The target was a DUF3617 family protein from Pseudovibrio.

Target sequence: MKLRQTTFMCMFFSTFAFLVSAAQAQTACEVRKSEMAELGDWENPKARLKELSQIEVEGQCLDGQLVVRARAFTSCSPRDCKWGWAPGQLSFSGVLTFRFGGFFKAQHIELRPMGERIQAYVRTENHDPTIPNKTRSYILVRQ

Starting antibody Fv (H: marks heavy-chain and L: light-chain residues, numbered sequentially; target residues have no prefix): VH: QITLKESGPTLVKPTQTLTLTCTVSGFSLTLYDVHWIRQPPGKALEWLGVIYSFGITIYNAAFMSRLTITKDNSKNQVVLTMNNMDPVDTATYYCARNLYSDSGFAYWGQGTLVTVSS VL: DIQMTQSPSSLSASVGDRVTITCKASQDISDDLAWYQQKPGKAPKLLIYDASKRFTGVPDRFSGSGYGTDFTFTISSLQPEDIATYFCQQYNGLIWTFGQGTKLEIK

The two are predicted to dock like this:
Amino acid sequence: MKLRQTTFMCMFFSTFAFLVSAAQAQTACEVRKSEMAELGDWENPKARLKELSQIEVEGQCLDGQLVVRARAFTSCSPRDCKWGWAPGQLSFSGVLTFRFGGFFKAQHIELRPMGERIQAYVRTENHDPTIPNKTRSYILVRQ
Amino acid sequence: QITLKESGPTLVKPTQTLTLTCTVSGFSLTLYDVHWIRQPPGKALEWLGVIYSFGITIYNAAFMSRLTITKDNSKNQVVLTMNNMDPVDTATYYCARNLYSDSGFAYWGQGTLVTVSS
Amino acid sequence: DIQMTQSPSSLSASVGDRVTITCKASQDISDDLAWYQQKPGKAPKLLIYDASKRFTGVPDRFSGSGYGTDFTFTISSLQPEDIATYFCQQYNGLIWTFGQGTKLEIK
């Protein structure tokens, strides 16, 4: 008697818990997304040639999972050079990071909100390990 | 020279799990992303998902519940696992690498036809 | 999901003709669009990326243009070896999608 009810309740709870958990996961994701200060379009108004000029940061809840991505640009002539989109991840300390792969190097961007501005740390890592890594920091404003 | 090659079973029964391995050469999985795409006979290409260089995965929502992509960077292998196969999943399966970050697929494997039938 | 609508679905032309294929995105994808050539039994081959840039080794008779939602692929002078199916593909969204393809035949 108890085994049959327990088995039925476990199956029913699993089905119900799955449905409730999915709805709760999506709602929790939308809350996290709404709280991300990093989201939006950011520009470096003082970008010089080959410097970071723009970062677009987007977030989307996909099946309860917050997916964050960024697209970055450097100042180029006649128009800015596009790095394409890259997924974001949170570091152990909660810092939002992105890695942009390229032909000969990878560009790592860390974003740290500073009120109405955002700080972008850009680290260049060459595929050839004999070339030293470089780091530059930029202050960006919303577009 | 950049190459990708798909390997695995060519015949799978309905409800079984498909496992395909993409073996890559000429580039590092720690630096580049690998995508899976399929093409049912005579039909359009379908993007299945990606594993990014540092391990994040994105799946097409249509397949998300039964699709897993994993990799072993040291073995140069990317593995596609798709549960609960159905005859409509009969397709040629490709792995591919983009040109740079999220961009066009410059490098494709030759593809492997997977047939799902009794 | 971003839908890619390709036109026409099939096309017949003579050697030397100018061939034009269009692709329309259901939302703004900027220039995040590629064009592929696929011959029977073969993997797709990248021709154009970022809407207008030819991939390495692609002949200049192949070109692309467009931005936003409307994109055009052109073969300026059709050659016998250009018999294939041509696909557009967007990589702006999180989930990537292909056009249904245009089958190109030579009269």
């Amino acid at each position: 008697m108890k085994l049959r009810q327990t088995t039925f309740m476990c199956m029913f709870f699993s089905t119900f818990a799955f449905l409730v958990s999915a709805a709760q996961a999506q709602t929790a994701c939308e809350v996290r997304k709404s709280e991300m200060a990093e989201l939006g379009d950011w520009e470096n108004p003082k970008a010089r040639l080959k410097e970071l000029s723009q970062i677009e940061v987007e977030g989307q809840c996909l099946d309860g999972q917050l997916v964050v991505r960024a697209r970055a640009f450097t100042s180029c002539s006649p128009r800015d050079c596009k790095w394409g989109w890259a997924p974001g991840q949170l570091s152990f300390s909660g810092v939002l990071t992105f890695r942009f792969g390229g032909f000969f190097k990878a560009q790592h961007i860390e974003l740290r909100p500073m009120g109405e501005r955002i700080q972008a740390y850009v680290r260049t890592e060459n595929h050839d390990p004999t070339i030293p890594n470089k780091t530059r920091s930029y202050i960006l404003v919303r577009q | 020279q950049i190459t990708l090659k798909e390997s695995g079973p060519t015949l799978v029964k309905p409800t079984q799990t498909l496992t395909l391995t993409c073996t890559v050469s000429g580039f590092s999985l720690t630096l580049y992303d690998v995508h899976w795409i399929r093409q049912p006979p005579g039909k359009a290409l379908e993007w299945l998902g990606v594993i990014y260089s540092f391990g994040i995965t994105i799946y097409n929502a249509a397949f998300m519940s039964r699709l897993t992509i994993t990799k072993d960077n040291s073995k140069n292998q990317v593995v596609l696992t798709m549960n609960n196969m159905d005859p409509v999943d009969t397709a040629t399966y490709y792995c591919a690498r983009n040109l740079y970050s999220d961009s066009g697929f410059a490098y494709w494997g030759q593809g492997t036809l997977v047939t799902v039938s009794s | 999901d971003i839908q890619m609508t390709q036109s026409p679905s099939s096309l017949s032309a003579s050697v030397g003709d100018r061939v034009t294929i269009t692709c329309k995105a259901s939302q703004d994808i900027s220039d995040d669009l590629a064009w592929y050539q696929q011959k029977p039994g073969k993997a797709p081959k990248l021709l154009i990326y970022d809407a207008s840039k030819r991939f390495t080794g692609v002949p200049d008779r192949f070109s692309g243009s467009g931005y936003g939602t409307d994109f055009t692929f052109t073969i300026s002078s059709l050659q016998p070896e250009d018999i294939a199916t041509y696909f557009c593909q967007q990589y702006n969204g999180l989930i990537w999608t292909f056009g249904q393809g245009t089958k190109l035949e030579i009269k």

All structures and outcomes described here were computed, not measured.

The first candidate combined H:Y52W and L:N92Q, and was predicted to destabilize the complex relative to the starting design. H:Y52 had rested against P87, and the L:N92 backbone had hydrogen-bonded to R69. The variant could not be placed reliably on the target, so neither edit could be singled out.

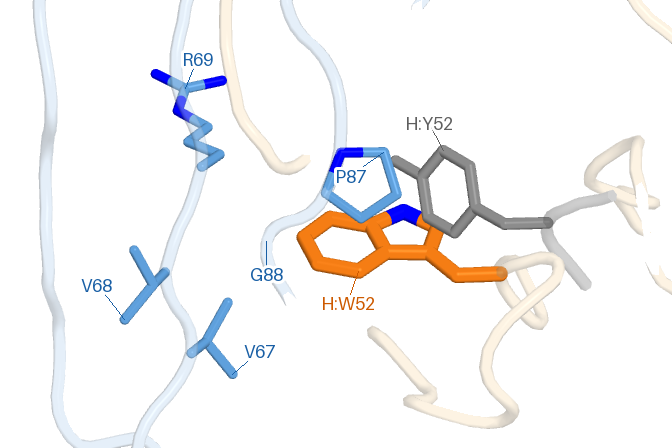
H:Y52W near V67, R69 and P87, with the old side chain in gray, the new one in orange and target residues in blue. Each close-up shows one of several predicted models, with close polar atoms joined by dashes; the text follows the consensus of the predictions, so the two can differ.

The H:Y100H/H:S101W candidate, modelled with the target, was seemingly a weaker binder. In CDR-H3, H:Y100 had contacted W83, while H:S101 had hydrogen-bonded to the G101 backbone. Tryptophan may have been too bulky so near the target's main chain, although the new pose was too uncertain to tell.

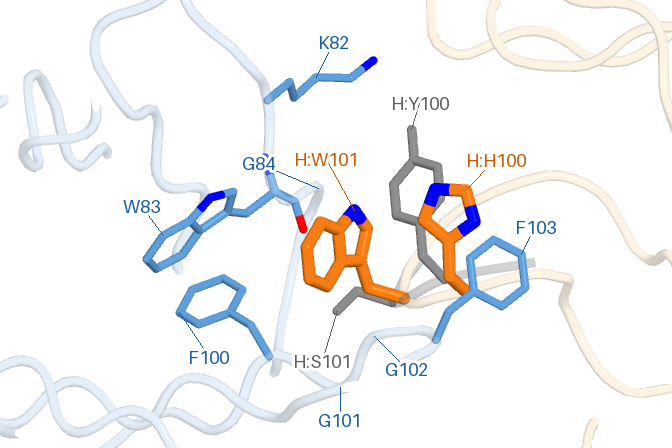
H:Y100H and H:S101W beside W83, F100, G101 and G102.

For H:S101G alone, predicted affinity declined, and no dependable pose emerged. Glycine can still make backbone hydrogen bonds, but it lacks serine's hydroxyl and makes a loop more flexible. Either difference could have loosened the pairing with G101.

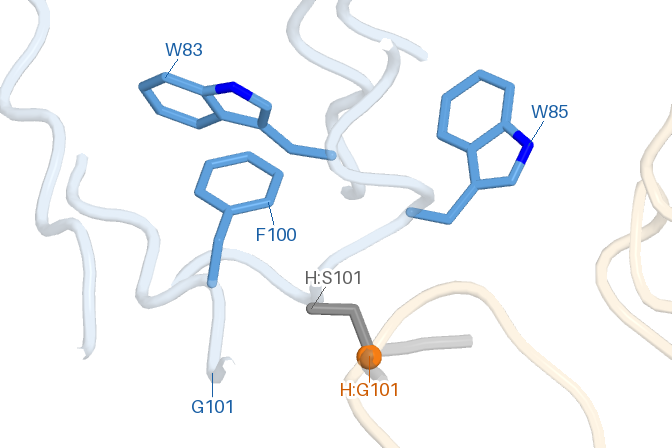
H:S101G with W83, W85, F100 and G101.

Together, L:D31R and L:N92T appeared to impair modelled binding. L:D31 had formed a salt bridge with K82, and L:N92 a backbone hydrogen bond with R69. The new contacts were unresolved, but placing a positive charge near K82 plausibly contributed to the loss.

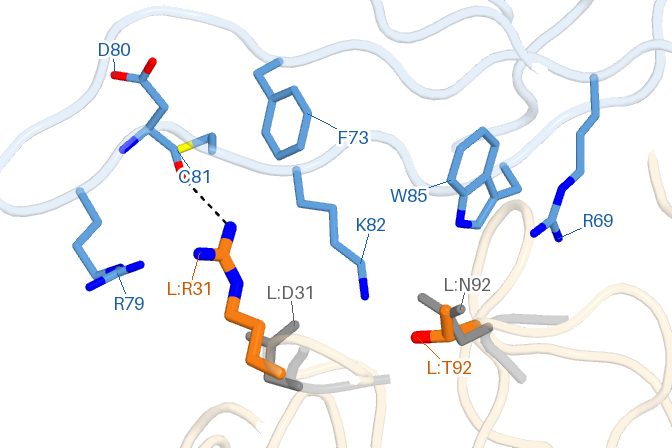
L:D31R and L:N92T with R69, D80, K82 and W85.

The computed outcome of H:Y52Q was a less stable complex, leaving the starting Fv as the best design so far. Although the variant's pose was uncertain, this single edit suggested that the ring of P87 was better served by an aromatic face than by a flexible amide.

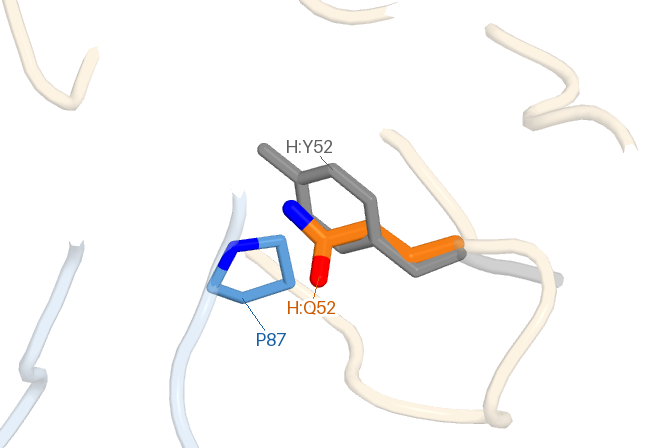
H:Y52Q beside P87, with the variant laid onto the earlier design's pose.

The H:D102W candidate was modelled as a far stronger binder. Aspartate had touched W85 and paired with its backbone, whereas tryptophan lay against R69, W85, A86 and P87. The broad indole probably covered this largely nonpolar patch better than a small carboxylate could. Elsewhere, H:I58 and L:L94 gained contact with L62, while H:Y100 left W83 and hydrogen bonds from H:Y32 to H127 and from the H:S101 side chain to G101 disappeared. This became the best design so far.

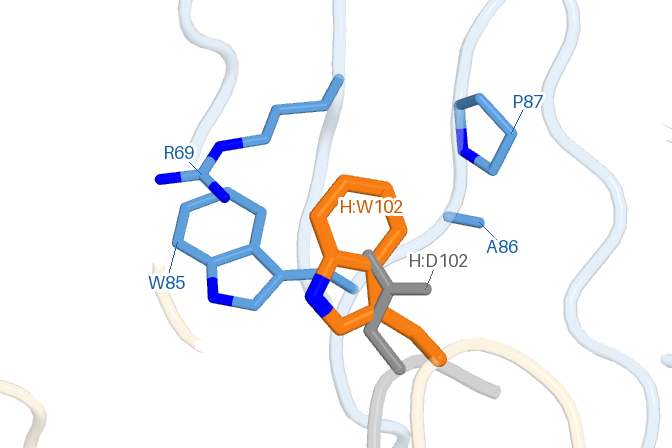
H:D102W with R69, W85, A86 and P87.

With L:S30G added to that design, predicted affinity held steady. Serine had only grazed R71 in this background, and glycine made no persistent contact, so there was apparently little to lose. The edit was not kept.

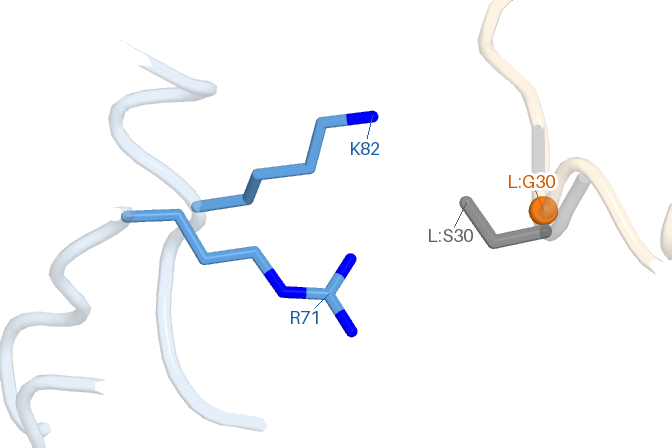
L:S30G near R71 and K82.

The pair H:L31E and L:L94V appeared to have no effect on computed binding and was also set aside. Glutamate retained leucine's packing and backbone hydrogen bond with R99 without forming a salt bridge. The shorter L:V94 still met L62 and V67 but no longer reached Q60.

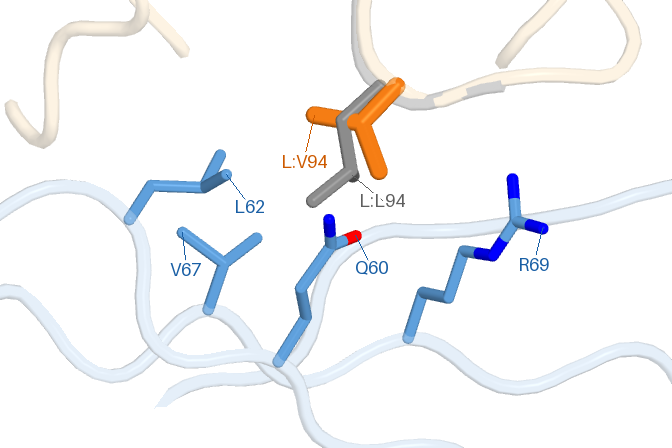
L:L94V with Q60, L62, V67 and R69.

Combining H:Y52V with H:W102Q was predicted to destabilize the complex greatly. Valine still touched P87, but glutamine kept only W85 among tryptophan's partners. H:I58 lost L62 and V67, and H:L31 lost its hydrogen bond to R99, although H:S101 gained contact with F100 and L:L94 with R69. Removing both aromatic rings around P87 probably unsettled the wider interface.

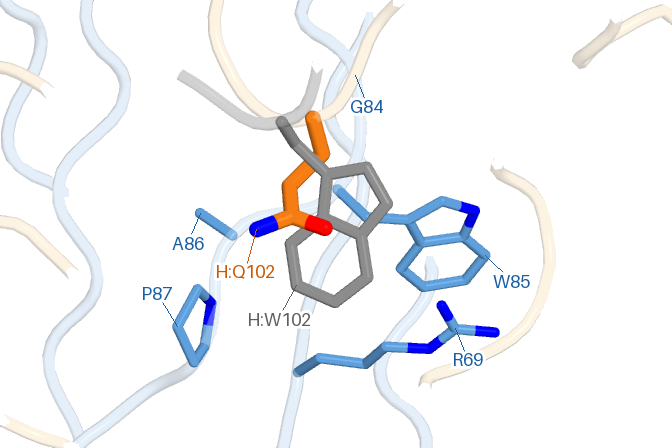
H:W102Q with R69, W85, A86 and P87.

The H:L99I/H:W102D candidate seemed a far weaker binder in the model and had no reliable pose. H:L99 had made no lasting contact in the best design so far, whereas H:W102 had spanned R69 and W85 to P87. The return to aspartate was therefore the likelier cause, consistent with the earlier single edit at H:102.

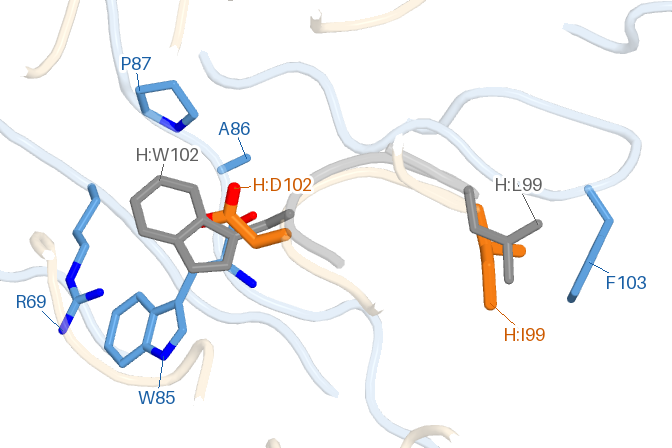
H:L99I and H:W102D with R69, W85, P87 and F103.

For the H:Y52Q/L:L94M candidate, expected affinity declined. Methionine kept leucine's contacts with Q60, L62 and V67 and added R69. Glutamine remained against P87, but H:W102 lost that residue and H:I58 lost L62. Because H:Y52Q had already been unfavorable alone, the result said little about methionine.

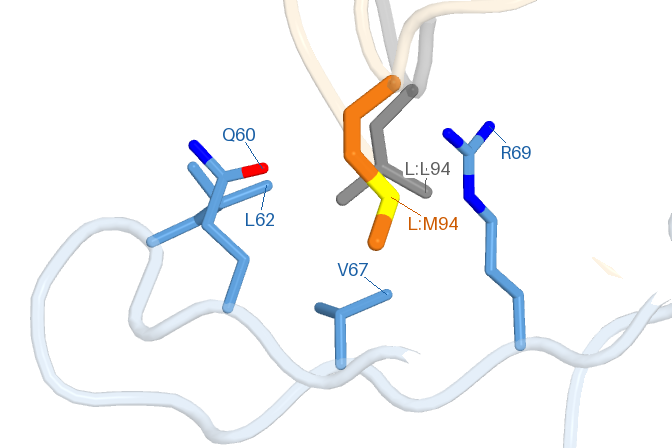
L:L94M among Q60, L62, V67 and R69.

H:Y32F with L:G93D appeared to leave modelled binding about the same, and neither was retained. The faint contact between H:Y32 and G102 vanished with phenylalanine. L:D93 brushed R69, as glycine had, and also Q60, but formed no salt bridge. Both positions seemed peripheral.

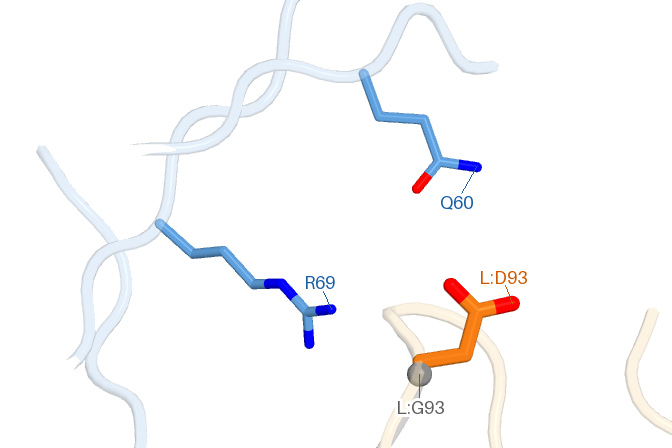
L:G93D near Q60 and R69.

The predicted outcome of H:I58V with L:S30D was a more stable complex. Where serine had only skimmed R71, L:D30 formed a salt bridge with it. H:V58 kept V67 but lost L62, and H:Y100 gained contact with G102. The new charge pair offered the most plausible explanation, although the edits were not tested separately. Both joined H:D102W in the best design so far.

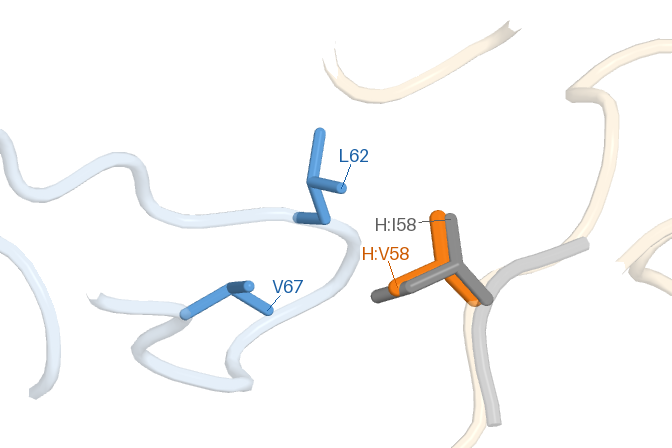
H:I58V beside L62 and V67.

The H:L31D/L:L94F candidate, modelled on that background, was seemingly a stronger binder. H:D31 preserved the packing and backbone hydrogen bond with R99 and added a salt bridge, which glutamate had not made earlier. L:L94 had contacted Q60 and V67, while phenylalanine also reached L62, V68 and R69. H:S101 exchanged packing against G101 for hydrogen bonds to the R99 and G101 backbones. Charge pairing and fuller coverage of the target's strands may each have helped, and both edits were kept.

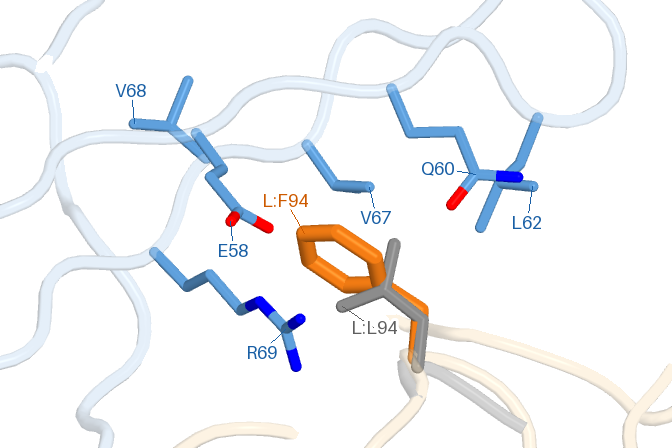
L:L94F with Q60, L62, V67, V68 and R69.

The best design overall carried H:L31D, H:I58V, H:D102W, L:S30D and L:L94F. It had a confidently modelled interface and was predicted to bind far better than the starting Fv.

Final sequence: VH: QITLKESGPTLVKPTQTLTLTCTVSGFSLTDYDVHWIRQPPGKALEWLGVIYSFGITVYNAAFMSRLTITKDNSKNQVVLTMNNMDPVDTATYYCARNLYSWSGFAYWGQGTLVTVSS VL: DIQMTQSPSSLSASVGDRVTITCKASQDIDDDLAWYQQKPGKAPKLLIYDASKRFTGVPDRFSGSGYGTDFTFTISSLQPEDIATYFCQQYNGFIWTFGQGTKLEIK

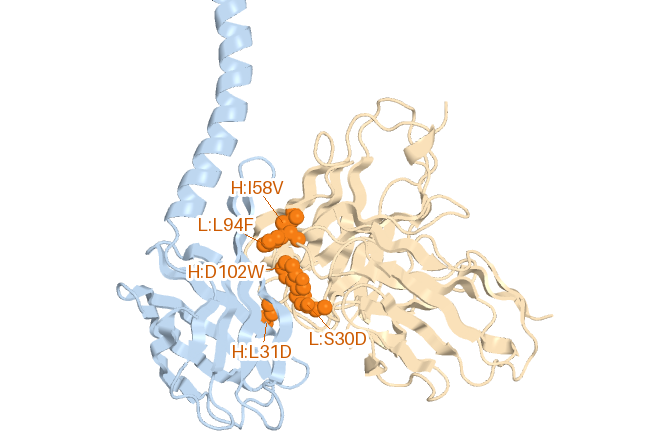
The final complex, with the target in pale blue, the binder in pale orange and side chains differing from the start as orange spheres.

Overall, the predictions favored aromatic side chains against this target's strands. The clearest case was tryptophan at H:102, covering R69 and W85 to P87, followed by tyrosine at H:52 against P87. Phenylalanine at L:94, over Q60, L62 and V67 to R69, was supported only as part of a pair. The favored design also matched aspartates to basic residues: H:D31 to R99, L:D30 to R71 and L:D31 to K82, though none was tested in isolation. Serine at H:101 supplied a small hydrogen-bonding partner for the target's backbone. Completing the interface, H:F54 lay along P87 to Q89, H:V58 now touched L62, H:M64 met D63, and the backbones of H:T57 and L:N92 bonded to Q65 and R69, respectively.

The predictions argued against aspartate at H:102, glutamine at H:52 and glycine at H:101. Paired edits also cast doubt on glutamine at H:102, valine or tryptophan at H:52, tryptophan at H:101 and a positive charge facing K82. Candidates that added an acid without forming a salt bridge showed no predicted gain.